# A helical minibinder against a bacterial molybdopterin synthase sulfur carrier subunit

The binder covered a stretch of β-strands and neighboring loops on its target, the sulfur carrier subunit of bacterial molybdopterin synthase. The 92-residue starting design met this surface mainly with its third and fourth helices. All structures were modeled, so every binding effect described here is a prediction and not a measurement.

Target sequence: MADIEVRTYATLLKYLPGLDLKEGKKISAKEGLTIQGLLHQLGIPEKETKIIIVNGVHAELSCLLKDGDRVAIFPPVAGGAS

Starting binder: DKKIERFFKRLIRIVEEKFNSLESAIKVLEKIIRKVKKEKEIPEKIRKQLLDALDILLKYIKKEGVDDPENINLLKAVALFILEERKRRALQ

Co-folded model of the target and the binder:
């Protein structure tokens, strides 16, 4: 099992209720979990994400997570009026 | 070391103070990228990873950015997360 820190922003906050952005949300994940797998585990639709940063580095959905990783998930820009 | 920490703290302060509009966000990122390219004290791996992340963010802002406070605050949060995490790794 790997322990990771996850932060979501803006419209994605609803997927991590109780998230404290200063501390992040601690998530236990099996070894070899990808970012894609993490999104599924958290119930976050992939299409609602735009930028994913792992330890300050842009990450693709296929990126493998390891113990101690710090993940930030950002939505698409919500600037279009609709 | 203390030189690396001061370098990152200066960049973070610039973002905190100047990242207030779409135009200023672009100018700040371009300035930070130039400073990172010139900084001799950071490890090359950290420099490369930082530049890659900042470039992706800059391209995203130019393509998708909208000049409203919520968008600017989101983009600011991305920039700060990148800088804080790269600082953490550089000081490890």
């Amino acid at each position: 099992m790997a322990d990771i820190e996850v932060r979501t922003y803006a419209t994605l906050l609803k997927y991590l209720p109780g998230l404290d952005l200063k501390e992040g949300k601690k998530i236990s994940a099996k070894e070899g979990l990808t970012i894609q797998g993490l999104l599924h585990q958290l119930g976050i639709p992939e299409k609602e994400t735009k930028i994913i940063i792992v330890n300050g580095v842009h990450a693709e959905l296929s990126c493998l997570l390891k113990d101690g990783d710090r993940v930030a998930i950002f939505p698409p820009v919500a600037g279009g009026a609709s | 070391d203390k030189k690396i920490e001061r370098f990152f703290k200066r960049l973070i302060r610039i973002v905190e103070e100047k990242f207030n509009s779409l135009e200023s966000a672009i100018k700040v990122l371009e300035k930070i990228i130039r400073k990172v390219k010139k900084e001799k004290e950071i490890p090359e791996k950290i420099r490369k990873q930082l530049l890659d992340a900042l470039d992706i963010l800059l391209k995203y802002i130019k393509k998708e950015g909208v000049d409203d406070p919520e968008n600017i605050n989101l983009l600011k949060a991305v920039a700060l997360f990148i800088l804080e995490e790269r600082k953490r790794r550089a000081l490890q």

The target's strands presented the nonpolar side chains of Ile51, Ile53, Ala72 and Phe74, along with Tyr9, Lys50 and Arg70. One loop supplied Asn55 through His58, and another supplied Pro75 through Ala78. Each step made one substitution in the binder and was compared with the template, the best design up to that point.

## The Arg70 edge

Step 1 changed glutamate 85 to arginine, and the binder ended up with far worse predicted binding. On helix 4, Glu85 had formed a salt bridge with the target's Arg70 and rested against its Asn55 and Gly56. The variant could not be placed with confidence, plausibly because an attractive charge pair had become a repulsive one.

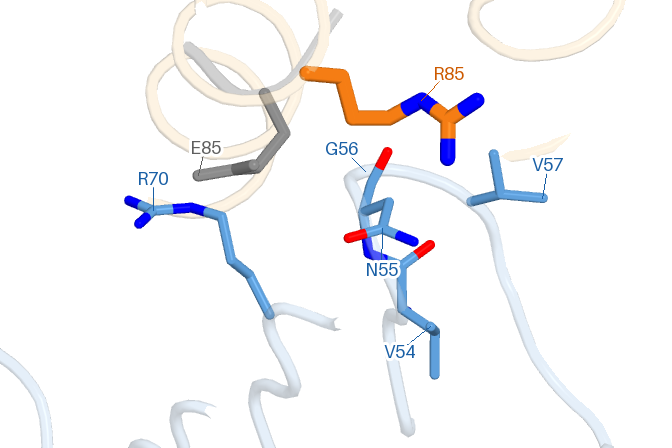
Glutamate 85 to arginine, overlaid on the earlier pose near target Asn55, Gly56 and Arg70, with the old side chain gray, the new one orange and target residues blue. Here and below, any dashes link polar atoms that lie close in one sampled model; the text counts only contacts that most of the models share.

In step 2, glutamate 85 to valine probably left the binder holding the target much less tightly. Again no reliable pose emerged. Valine brought no positive charge, which suggested that losing the salt bridge was damaging even without repulsion.

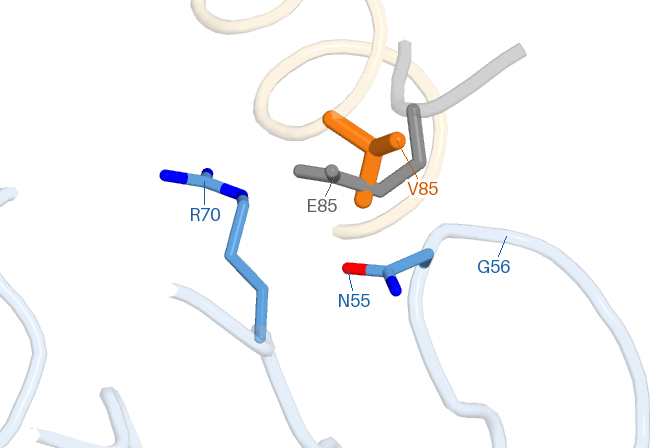
Glutamate 85 to valine, with target Asn55, Gly56 and Arg70.

## Helix 3, the loop after it and the Arg70 edge

Step 3 evaluated leucine 57 to lysine, and the prediction was unfavorable. Leu57, on helix 3, had only grazed the target's Ile51, and lysine made no lasting contact. The binder's Val78 picked up Ile51, but its Tyr60 lost a hydrogen bond to the backbone of target Val77. A charge beside this nonpolar patch may have disturbed the nearby packing.

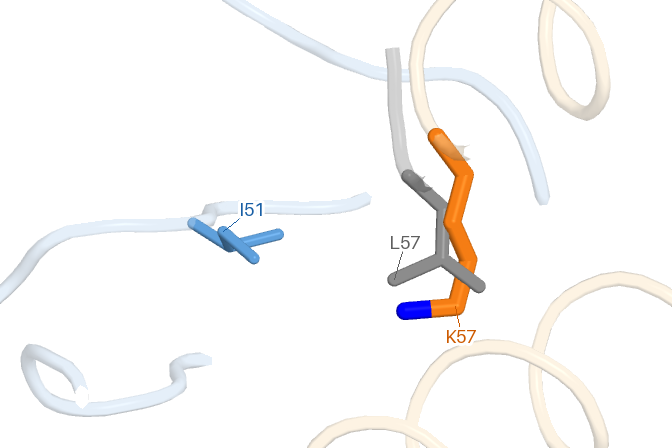
Leucine 57 to lysine, with target Ile51.

With glycine 65 to glutamate in step 4, the modeled binding came out far better. Neither residue, in the loop between helices 3 and 4, touched the target consistently, but the binder's adjacent Glu64 now lay against target Val77. Replacing a flexible glycine may have steadied the loop, although so small a change in contacts did not fully explain the gain. This variant became the template.

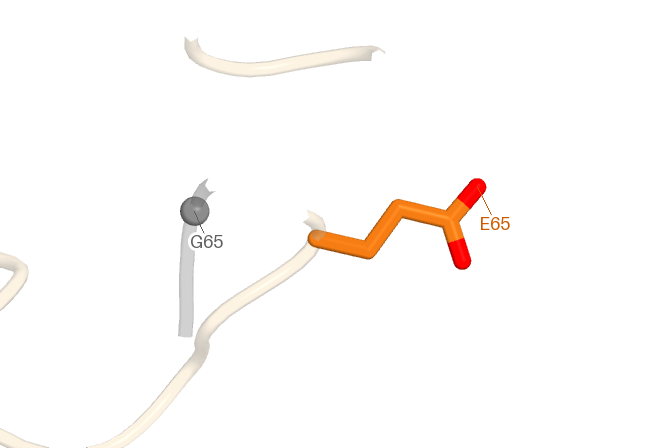
Glycine 65 to glutamate, with no target residue near enough to be drawn.

Step 5, glutamate 85 to aspartate, was expected to weaken binding greatly. The template's salt bridge to target Arg70 gave way to an uncertain pose. Aspartate kept the negative charge but was one methylene shorter, so reach appeared to matter as well.

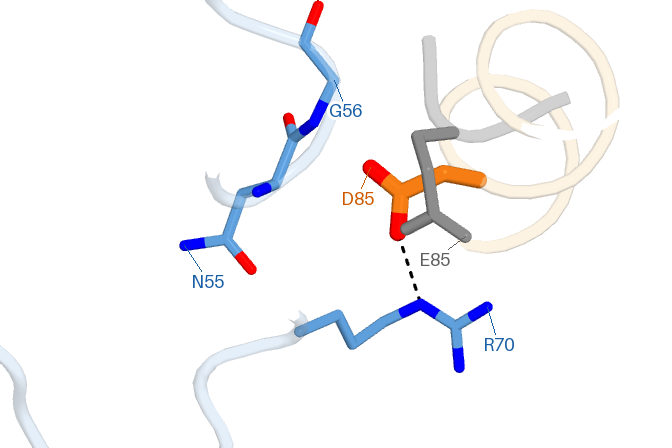
Glutamate 85 to aspartate, with target Asn55, Gly56 and Arg70.

## The strand face and helix 1

For phenylalanine 81 to isoleucine in step 6, the computed verdict was strongly unfavorable. From helix 4, Phe81 had covered the target's Ile53 and Ala72, whereas isoleucine met Ile53 and missed Ala72. Both side chains were hydrophobic, so the cost probably lay in how the new shape fitted the strands.

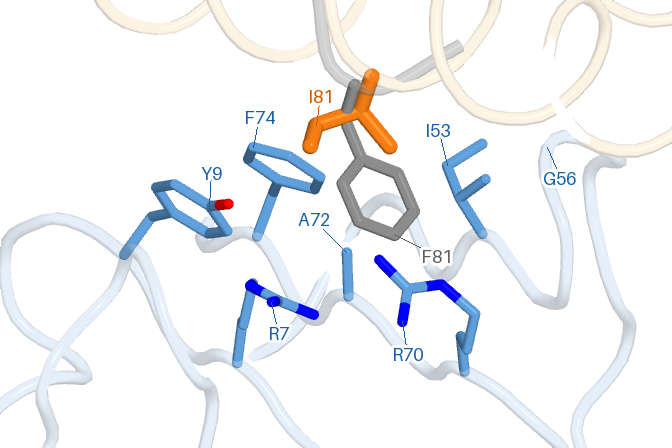
Phenylalanine 81 to isoleucine, with target residues including Ile53, Ala72 and Phe74.

After lysine 3 to arginine in step 7, the binder was predicted to bind far worse. Neither side chain on helix 1 engaged the target. Elsewhere, the binder's Val66 lost target Val77, and its Leu74 traded target Phe74 for Val77. The contacts did not reveal why a distant, charge-preserving substitution had this effect.

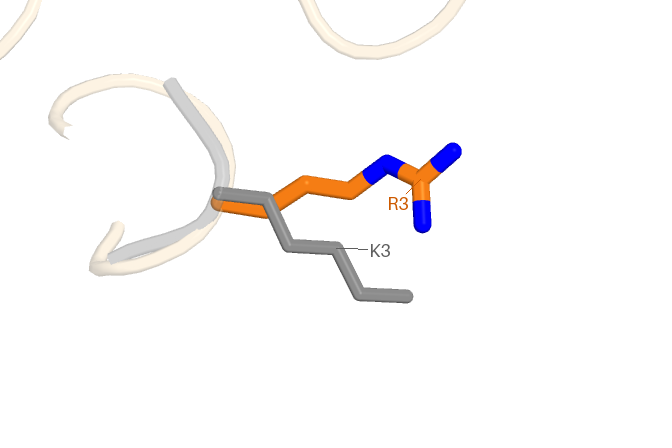
Lysine 3 to arginine, with no target residue within drawing range.

## Along helix 4 and across to helix 3

Step 8, glutamate 85 to isoleucine, probably loosened the binder's hold a great deal. The model found no dependable placement. Isoleucine offered more nonpolar surface than valine, but that apparently could not replace the pairing with target Arg70.

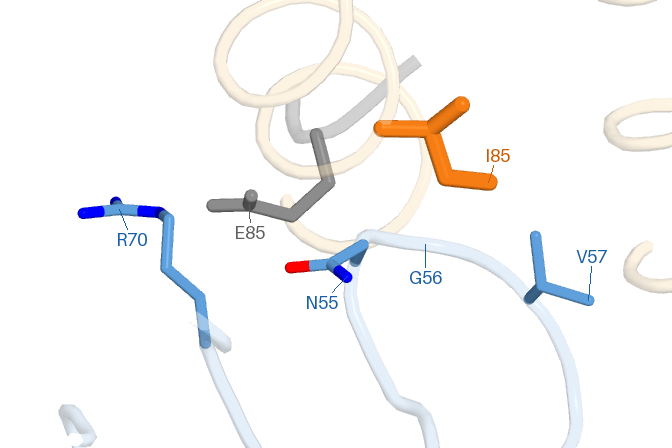
Glutamate 85 to isoleucine, superimposed on the earlier pose beside target Asn55, Gly56, Val57 and Arg70.

Step 9 assessed leucine 74 to isoleucine, and the predicted effect was highly unfavorable. Leu74 had sat against the target's Phe74 and Pro75. Isoleucine kept these and added target Ala10 and Val77, while the binder's Val66 lost Val77. Wider contact was therefore no guide to the outcome. Branching close to the backbone may have fitted this part of helix 4 poorly.

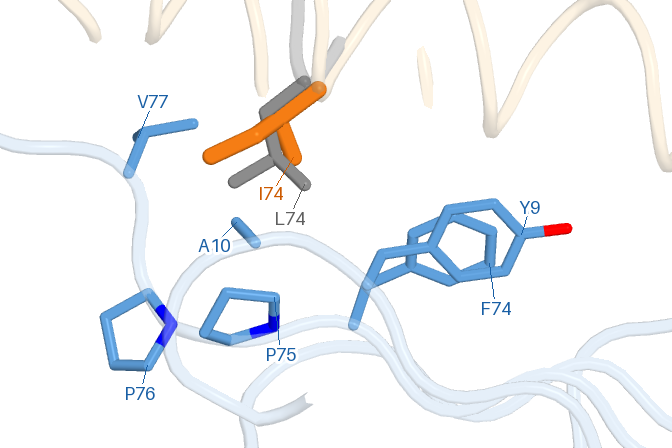
Leucine 74 to isoleucine, with target residues including Ala10, Phe74, Pro75 and Val77.

As for aspartate 52 to tyrosine in step 10, the binder ended up far worse in the prediction. Asp52, on helix 3, had no persistent contact with the target, yet the variant lacked a trustworthy pose. The ring might have crowded the nearby target loop, but the contacts offered no direct explanation.

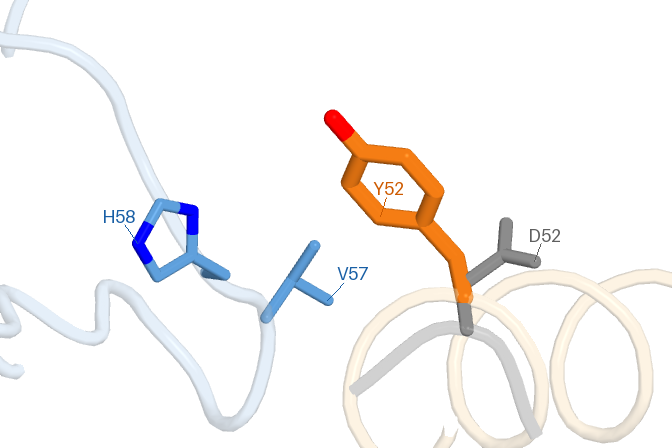
Aspartate 52 to tyrosine, with target Val57 and His58.

In step 11, alanine 77 to asparagine likely left the binder much less tightly bound. Both residues lay against the target's Tyr9, so the contacts alone did not account for the drop. A small methyl group may have suited the space beside the ring better than a polar amide, and alanine also favors helices more than asparagine does.

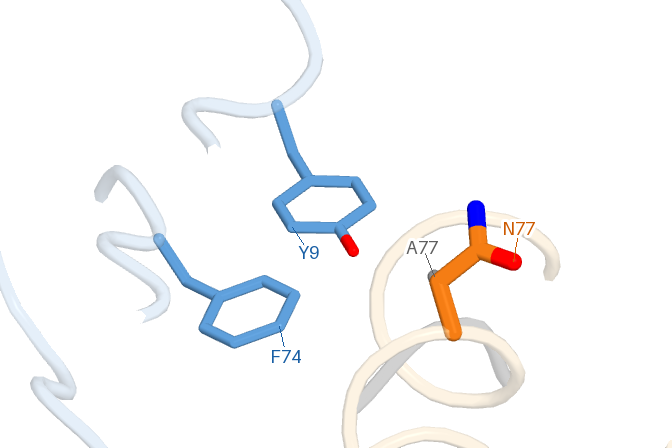
Alanine 77 to asparagine, with target Tyr9 and Phe74.

Asparagine 71 to leucine was examined in step 12, and the computed call was strongly unfavorable. In the template, Asn71 touched target Val77 and hydrogen-bonded to the backbone of target Ala78. The variant had no well-defined pose. Leucine was similar in size but had no polar group, so the missing hydrogen bond was a reasonable suspect.

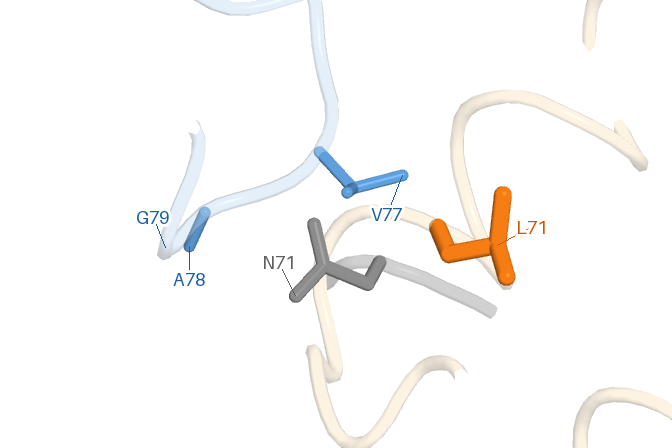
Asparagine 71 to leucine, with target Val77, Ala78 and Gly79.

With arginine 88 to histidine in step 13, predicted binding ended up far worse. Arg88, near the end of helix 4, had packed against the target's Arg70 despite their like charges. Histidine should have eased that repulsion, yet the binder could no longer be positioned reliably.

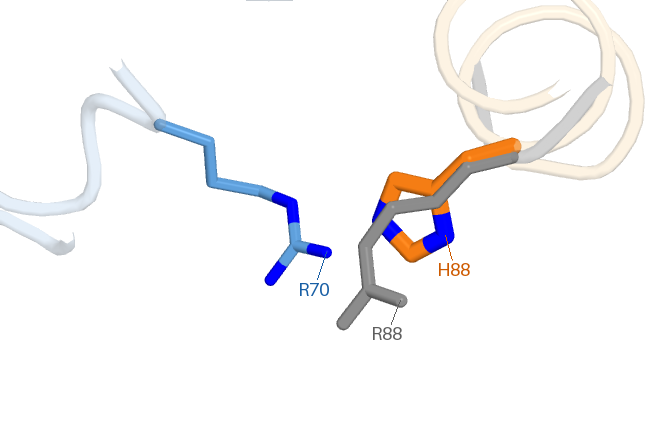
Arginine 88 to histidine, laid over the earlier pose next to target Arg70.

Step 14, arginine 88 to valine, was also expected to make binding much weaker. The pose was again uncertain. Arginines can stack against each other, especially with a carboxylate such as the binder's Glu85 nearby, and both shorter replacements may have lost that arrangement.

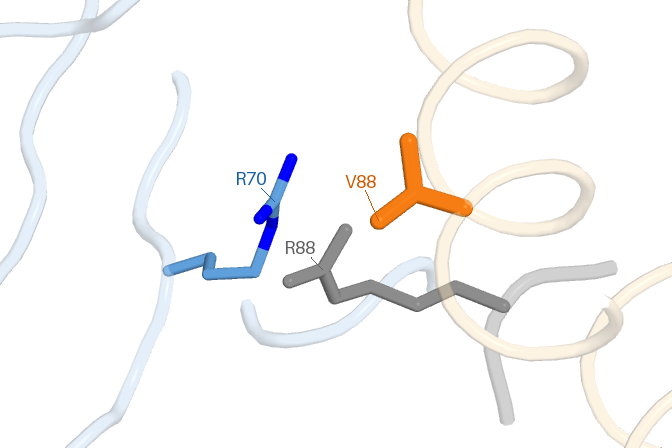
Arginine 88 to valine, with target Arg70.

## The surface from Lys50 to Val77

Step 15 tested tyrosine 60 to histidine, and the prediction was unfavorable. From helix 3, Tyr60 had spanned the target's Lys50, Ile51 and Val77 and hydrogen-bonded to the Val77 backbone. Histidine retained just Ile51, presumably being too short to bridge the gap. The backbone of binder Ala53 gained a hydrogen bond to target His58, while binder Gln49 lost target Val57.

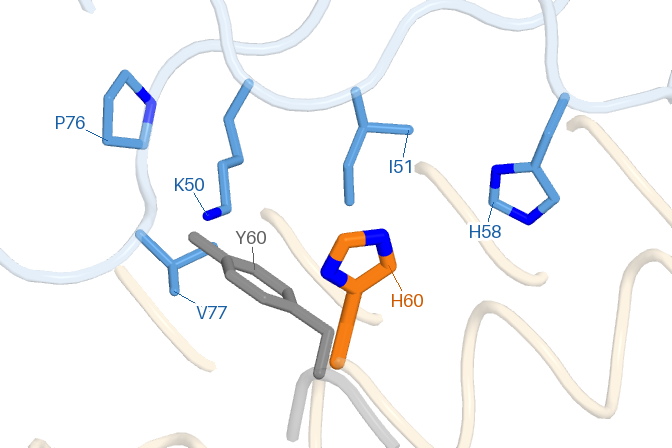
Tyrosine 60 to histidine, with target residues including Lys50, Ile51 and Val77.

After phenylalanine 81 to valine in step 16, the binder came out with far better predicted binding. Valine kept the target's Ile53 and Ala72 and also met its Phe74. The binder's Ala53 gained a backbone hydrogen bond to target His58, and its Leu74 reached target Val77. The compact side chain may have let helix 4 settle more snugly on the strands, a fit that the slightly longer isoleucine apparently missed. This variant, still carrying Glu65, became the template.

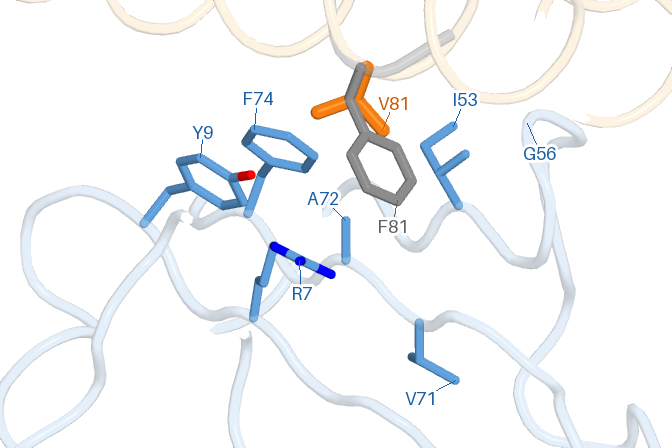
Phenylalanine 81 to valine, with target residues including Ile53, Ala72 and Phe74.

In step 17, tyrosine 60 to lysine probably left the binder attached less tightly. Lysine touched the target's Ile51 and His58 but gave up Lys50, Val77 and the backbone hydrogen bond. The binder's Val66 also lost target Val77, although its Val78 gained target Ile53. As with histidine, the broken link to the Val77 loop seemed the likely cost.

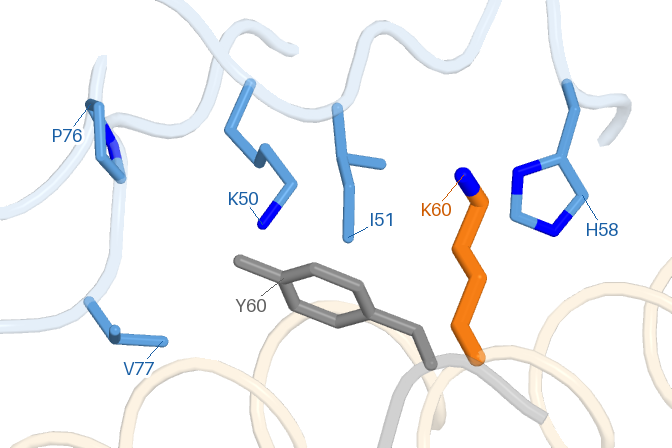
Tyrosine 60 to lysine, with target residues including Ile51, His58 and Val77.

## The Arg70 edge and the Asn55 loop

Step 18 evaluated glutamate 85 to leucine, and the modeled effect was strongly unfavorable. The contacts with target Asn55, Gly56 and Arg70 gave way to an unresolved pose. Leucine suits helices well, which pointed to the lost carboxylate, more than helix stability, as the problem.

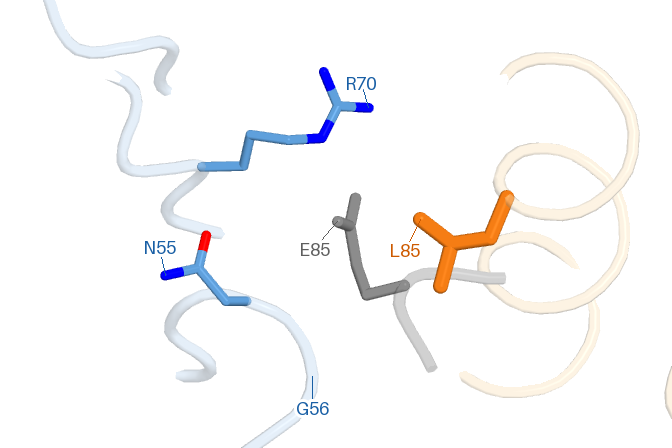
Glutamate 85 to leucine, overlaid on the earlier pose with target Asn55, Gly56 and Arg70.

As for glutamate 85 to glutamine in step 19, the binder was predicted to bind far worse. The pose shifted and Gln85 made no stable contact with the target. The hydrogen bonds from binder Ala53 to target His58 and from binder Tyr60 to target Val77 also disappeared. Glutamine nearly matched glutamate in shape, so the charge itself appeared to hold the binder in register.

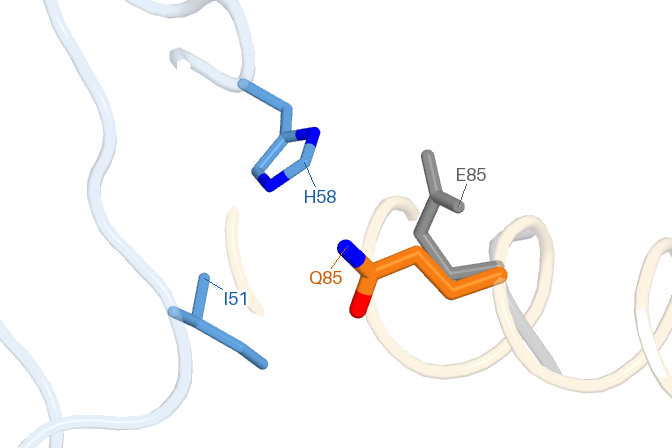
Glutamate 85 to glutamine, with the old binder superimposed on the new pose and target Ile51 and His58 drawn.

## The whole interface

The best design came from step 16 and carried glycine 65 to glutamate and phenylalanine 81 to valine. It was predicted to bind far better than the starting design, with a confidently modeled interface.

Final binder: DKKIERFFKRLIRIVEEKFNSLESAIKVLEKIIRKVKKEKEIPEKIRKQLLDALDILLKYIKKEEVDDPENINLLKAVALVILEERKRRALQ

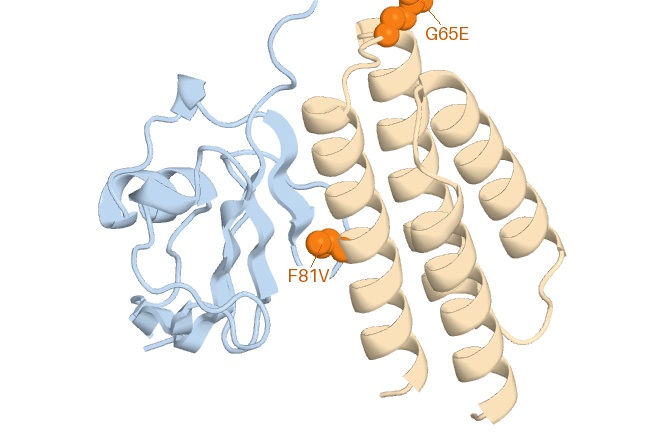
The final complex, with the target pale blue, the binder pale orange and the side chains that differ from the start as orange spheres.

The predictions favored a close nonpolar fit over the target's Ile51, Ile53, Ala72 and Phe74, supplied by the binder's Leu74, Val78, Val81 and Ile82. Shape mattered within this patch. Binder position 81 did best with a compact valine, position 74 preferred leucine to isoleucine, and position 77 preferred alanine to asparagine beside target Tyr9. On helix 3, leucine was favored over lysine at position 57.

Around that patch, the models favored polar groups with the right charge and reach. Binder position 85 needed glutamate opposite target Arg70, as shorter, neutral and positive replacements all fared far worse. Arginine was preferred at position 88 despite the like charge. At the target's Val77 and Ala78, the predictions favored the binder's Tyr60 and Asn71, both hydrogen-bonding to backbone, with glutamate in place of glycine at nearby position 65. They argued against removing these polar anchors, and against assuming that a substitution is harmless because it is conservative or lies away from the target, as positions 3 and 52 illustrated.